Side-chain requirements for a minibinder against a tRNA modification enzyme subdomain

A protein surface that mixes exposed hydrocarbon with acidic and basic side chains poses a double problem: a binder must cover the nonpolar groups while compensating any polar groups it deprives of water. The target here presented such a surface. It was the tRNA uridine 5-carboxymethylaminomethyl modification enzyme C-terminal subdomain domain-containing protein from Alphaproteobacteria.

Target sequence: MKQLNSAREFALNNKATPNELISYGINVNKDGQRRSIFDLLRYPDVTITVLSKVWPELGSIDPLVIEQLEIDASYAGYIERQDADIRAFRKDEALKLPSSLDYASVPSLSNEIVQKLNQSRPDTLGAASRISGVTPAALVSLLRYVRRLDKNDAA

The starting design was a helical minibinder of 67 residues: DDLFRRLLFSPAGREAVREARRQFREVRELFRESGGDPDEDDPDYVFALALINLRFLRFLERQARQQ

All structures and binding effects described here were inferred by computation, and none was measured. Each variant was built on, and compared with, the best design so far, called the template.

1. The A48M variant was predicted to bind more weakly than the template. Ala48, in binder helix 3, had only grazed target Val140. The methionine variant could not be placed reliably on the target, so crowding by the longer side chain remained a conjecture.

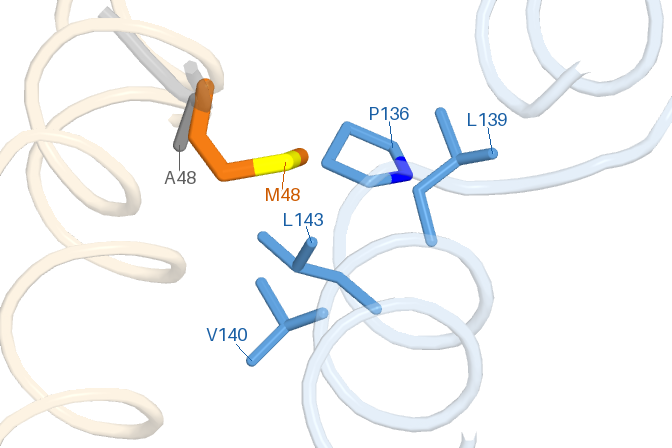
A48M beside target Pro136, Leu139, Val140 and Leu143, with the old side chain gray, the new one orange and target residues blue. In every panel, a dashed line is a polar contact in that particular model; the text follows the consensus of the predictions, so the two can differ.

2. The computed outcome of L51R was negative for binding. Leu51, in binder helix 3, had nestled among target Phe89, Pro136 and Leu139. No dependable model of the complex emerged with arginine, whose charge would presumably be costly to bury in this nonpolar patch.

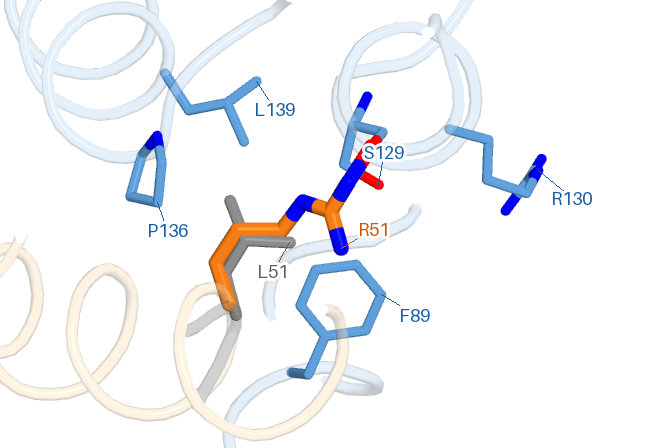
L51R with target Phe89, Pro136 and Leu139.

3. R55V was modelled as a probable impairment. Arg55, in binder helix 3, had hydrogen-bonded to the backbone of target Ser129 and Val134. A valine side chain cannot make such bonds, which plausibly explained the loss, although the variant's placement was uncertain.

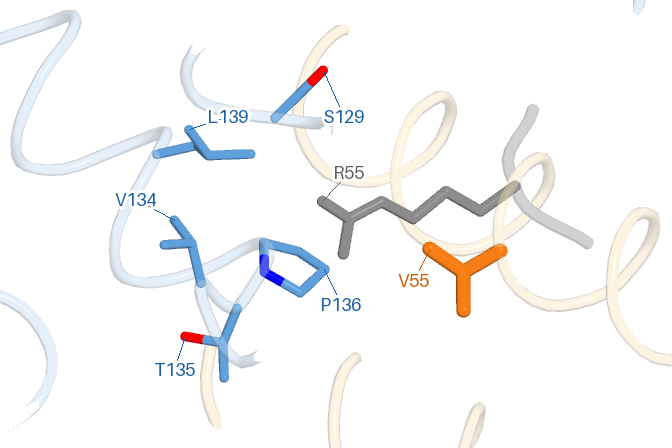
R55V near target Ser129 and Val134.

4. The variant combining A48L and N53Q kept the template's predicted strength and was not adopted. In binder helix 3, Leu48 reached target Leu139, Val140 and Leu143, while Gln53 exchanged the asparagine's hydrogen bond to target Asp85 for one to the backbone of target Tyr78. A larger residue could thus fit at position 48, though the two effects may have offset each other.

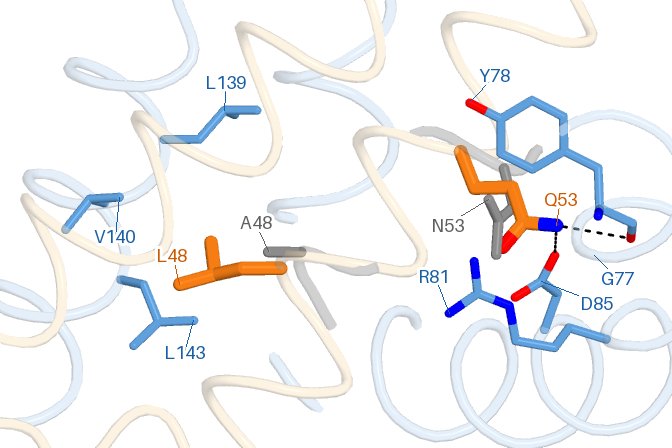
A48L and N53Q with target Tyr78, Asp85, Leu139, Val140 and Leu143.

5. For D37S, the computed outcome was flat. Asp37, in a binder loop, had formed a hydrogen bond with target Asn27 and a salt bridge with target Lys30, and serine maintained neither. These polar contacts apparently contributed little, perhaps because water competed for them.

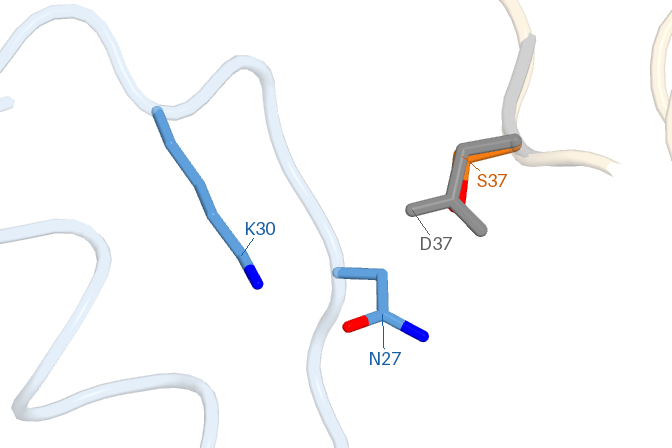
D37S near target Asn27 and Lys30.

6. N53R was predicted to be an improvement and became the template. In binder helix 3, arginine stayed against target Tyr78 and replaced the hydrogen bond to target Asp85 with a salt bridge. That pairing, unavailable to asparagine or glutamine, probably outweighed repulsion from nearby target Arg81.

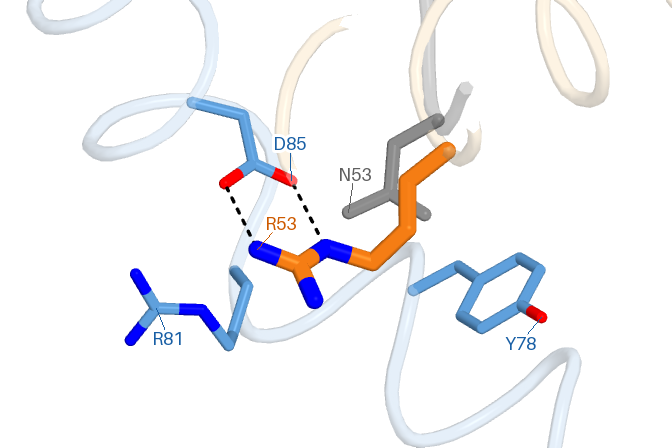
N53R with target Tyr78, Arg81 and Asp85.

7. With F47I and L51V together, the predicted interaction was far weaker than the template's. In binder helix 3, Phe47 had lain against target Phe89, Asp92, Leu125 and Leu143, adjoining the patch covered by binder Leu51. The variant had no reliable binding geometry. Smaller, β-branched residues may have underfilled this surface or destabilized the helix, but their separate effects were unresolved.

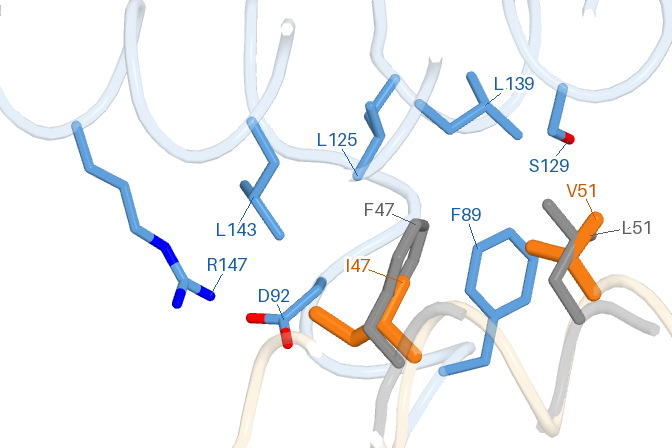
F47I and L51V with target Phe89, Leu125, Leu139 and Leu143.

8. The computed outcome of A48G was positive for binding, and the mutation was carried forward. Like alanine, binder Gly48 only brushed target Pro136 and Val140, so its own contacts did not explain the gain. Binder Val27 newly reached target Val140, suggesting that removing the methyl group let the surfaces settle closer.

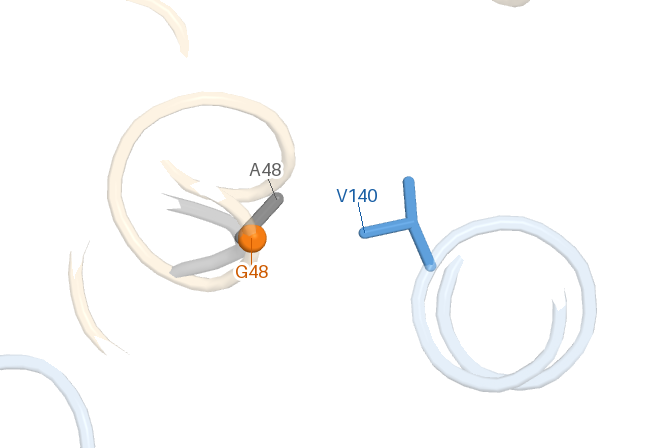
A48G opposite target Val140.

9. L30V was modelled as probably neutral. Leu30, in binder helix 2, had covered target Ala137 and Val140, and its backbone had hydrogen-bonded to target Arg144. Valine touched target Ser141 instead. New salt bridges from binder Asp42 and Asp44 to target Arg144 may have compensated.

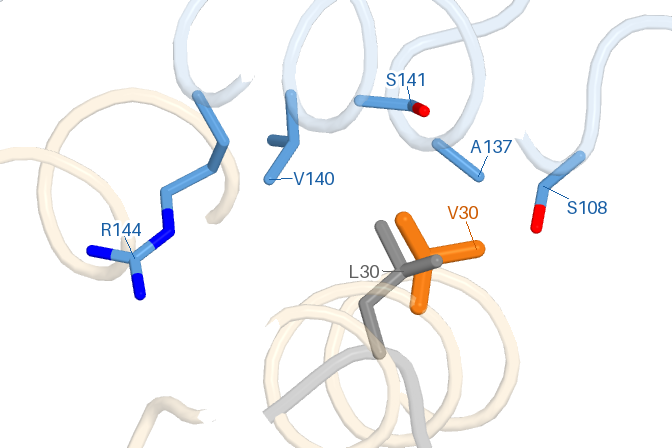
L30V with target Ala137, Val140, Ser141 and Arg144.

10. The variant carrying R5T and A50I lost predicted strength against the template. In binder helix 1, Thr5 gave up the arginine's salt bridge to target Asp72. In helix 3, Ile50 extended the alanine's contact with target Asp85 to Arg81 and Phe89, but binder Arg53 lost its salt bridge to that aspartate. Either broken ion pair could have contributed.

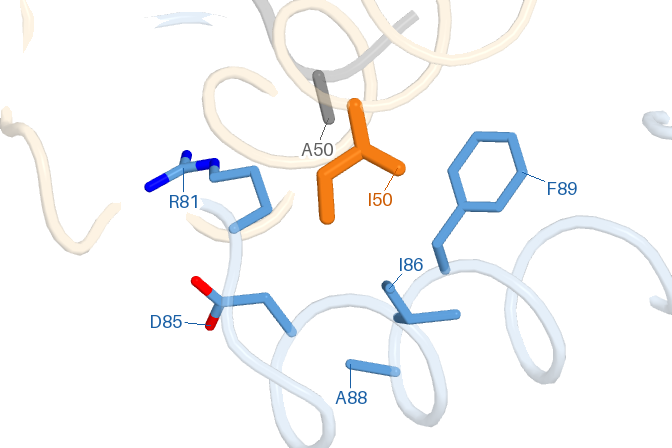
A50I with target Arg81, Asp85 and Phe89.

11. R14K with F31I left computed binding essentially unchanged. In binder helix 2, Lys14 added a salt bridge to target Glu67 and contact with target Ile71, whereas Ile31 lost the phenylalanine's hold on target Val140 and Arg144. The changes may have cancelled, or both may have been minor.

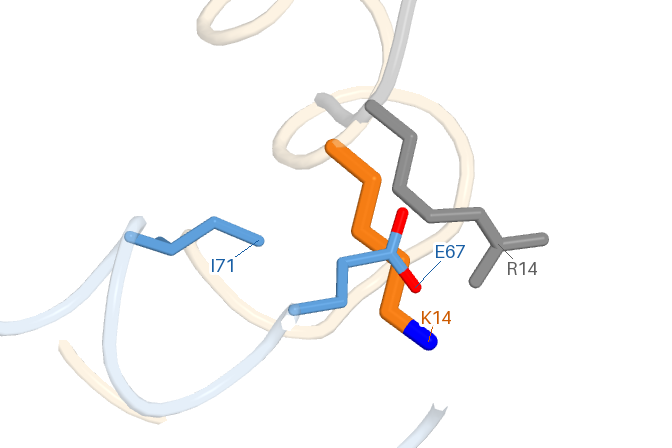
R14K beside target Glu67 and Ile71.

12. V17A with A50S was a predicted improvement, and both mutations entered the template. Ala17, in binder helix 2, preserved the valine's contact with target Ile71. Ser50, in helix 3, remained against target Asp85 and added a hydrogen bond to it. A small hydroxyl donor suits a carboxylate and offered a plausible explanation, but neither mutation was tested alone.

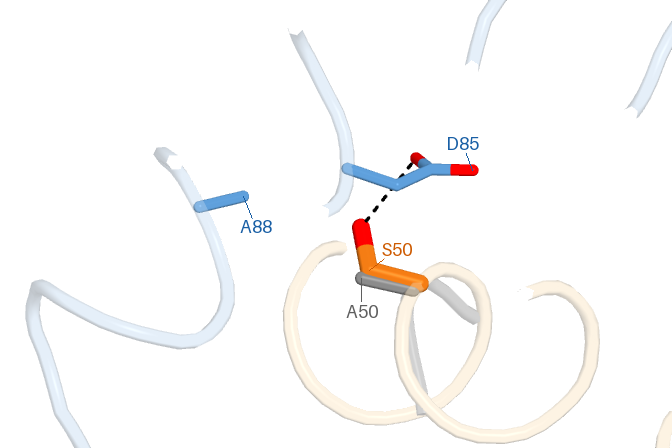
A50S near target Asp85 and Ala88.

13. The L8F variant made a weaker modelled interaction than the template. Leu8, in binder helix 1, had rested on target Ile71 and Tyr75, and phenylalanine also reached target Ser74 and Tyr78. However, binder Ala17 parted from target Ile71, and binder Arg18 lost its salt bridge to target Glu67. The ring may have gained its contacts by displacing helix 2.

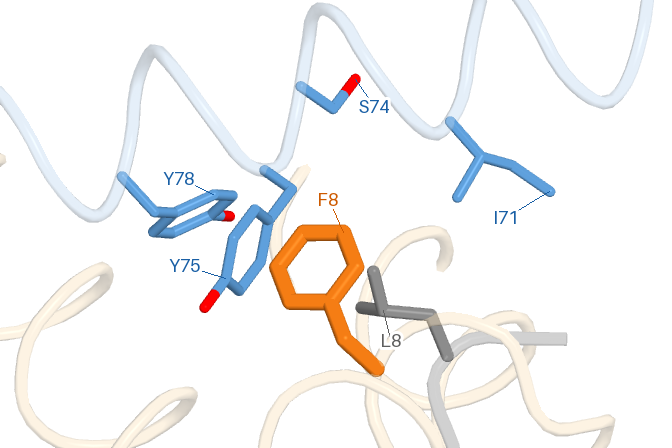
L8F with target Ile71, Ser74, Tyr75 and Tyr78.

14. Against the template, F9T gave a flat computed outcome. Phe9, in binder helix 1, had spanned target Leu4, Gln68 and Ile71, of which threonine retained only Gln68. The ring seemed dispensable, possibly because the backbone of binder Leu8 gained a hydrogen bond to that glutamine.

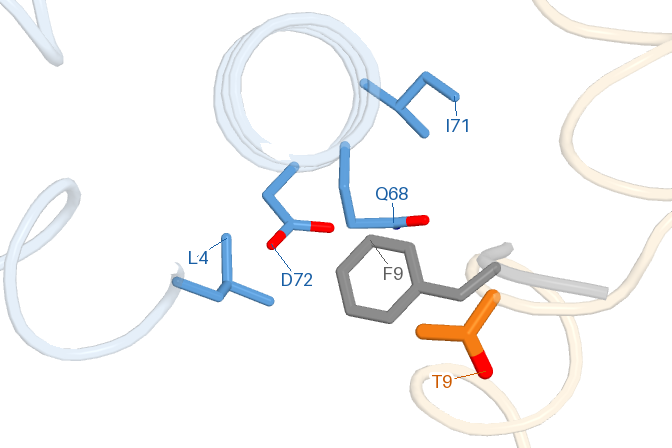
F9T with target Leu4, Gln68 and Ile71.

15. R14K alone was predicted to make little difference. In this template, binder Arg14 formed a salt bridge with target Glu67. Lysine lost the bridge but still lay against target Glu67 and Ile71, suggesting that this ion pair was not decisive.

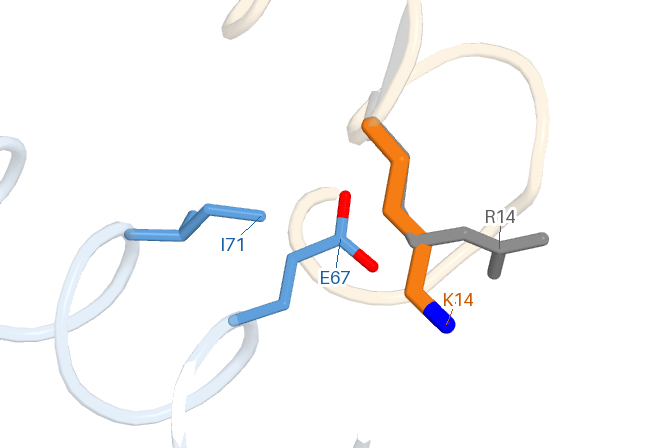
R14K with target Glu67 and Ile71.

16. The variant pairing R21K and L30V roughly matched the template's predicted strength. In binder helix 2, Lys21 preserved the salt bridge to target Glu70, so either cation seemed adequate. Binder Val30 traded target Val140 for Ser141 while keeping its other contacts, consistent with the earlier tolerance of valine.

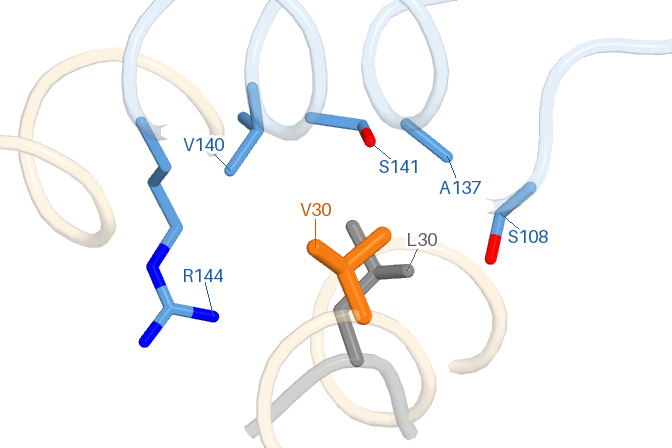
L30V near target Ala137, Val140, Ser141 and Arg144.

17. The computed effect of Q23H with G36E was neutral. His23, in binder helix 2, kept the glutamine's contact with target Pro136 and added Thr135. In the binder loop, where glycine had lacked a lasting partner, Glu36 formed a salt bridge with target Arg144. Binder Leu30 and Ser34 lost their hydrogen bonds to that arginine, possibly offsetting the gains.

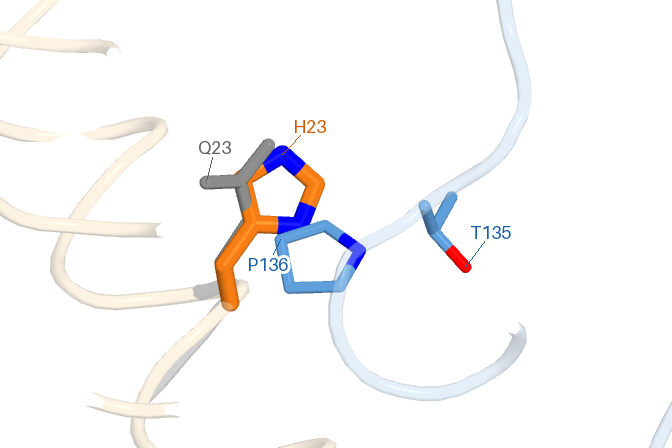
Q23H beside target Thr135 and Pro136.

18. G36E alone brought no appreciable predicted change. Binder Glu36 again paired with target Arg144, and the same hydrogen bonds disappeared. The glutamate appeared to compete for an arginine that already had partners.

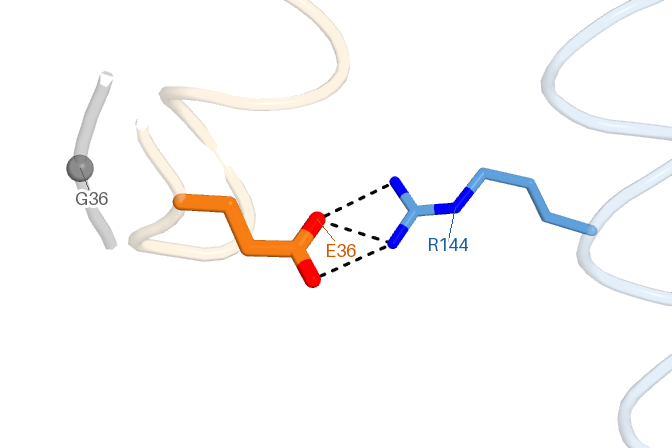
G36E with target Arg144.

The best design was variant 12, which carried V17A, A48G, A50S and N53R. It was predicted to bind far better than the starting design, and its interface was modelled with confidence.

Final sequence: DDLFRRLLFSPAGREAAREARRQFREVRELFRESGGDPDEDDPDYVFGLSLIRLRFLRFLERQARQQ

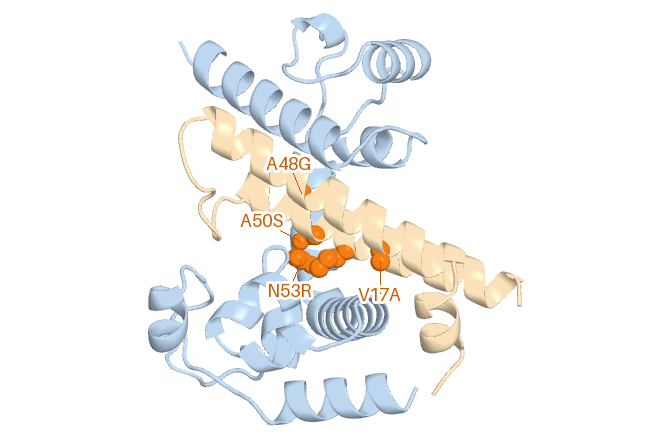
The final complex, with the target pale blue, the binder pale orange and side chains differing from the start as orange spheres.

Overall, the predictions favored an interface carried by binder helix 3. Its hydrophobic Phe47 and Leu51 covered the patch around target Phe89, while binder Arg55 donated hydrogen bonds to the target backbone. Facing target Asp85, the preferred binder residues were a cationic arginine at 53 and a small, polar serine at 50, the latter supported only together with Ala17. Glycine fared best at 48, and leucine was preferred to phenylalanine at 8 in helix 1.

The predictions disfavored a positive charge at binder position 51, methionine at 48, valine at 55, shrinking 47 and 51 together, and combining Thr5 with Ile50. The loop and several helix 2 positions tolerated substitution, and new contacts offered no expected benefit at 8 or 36, where they came at the expense of existing ones.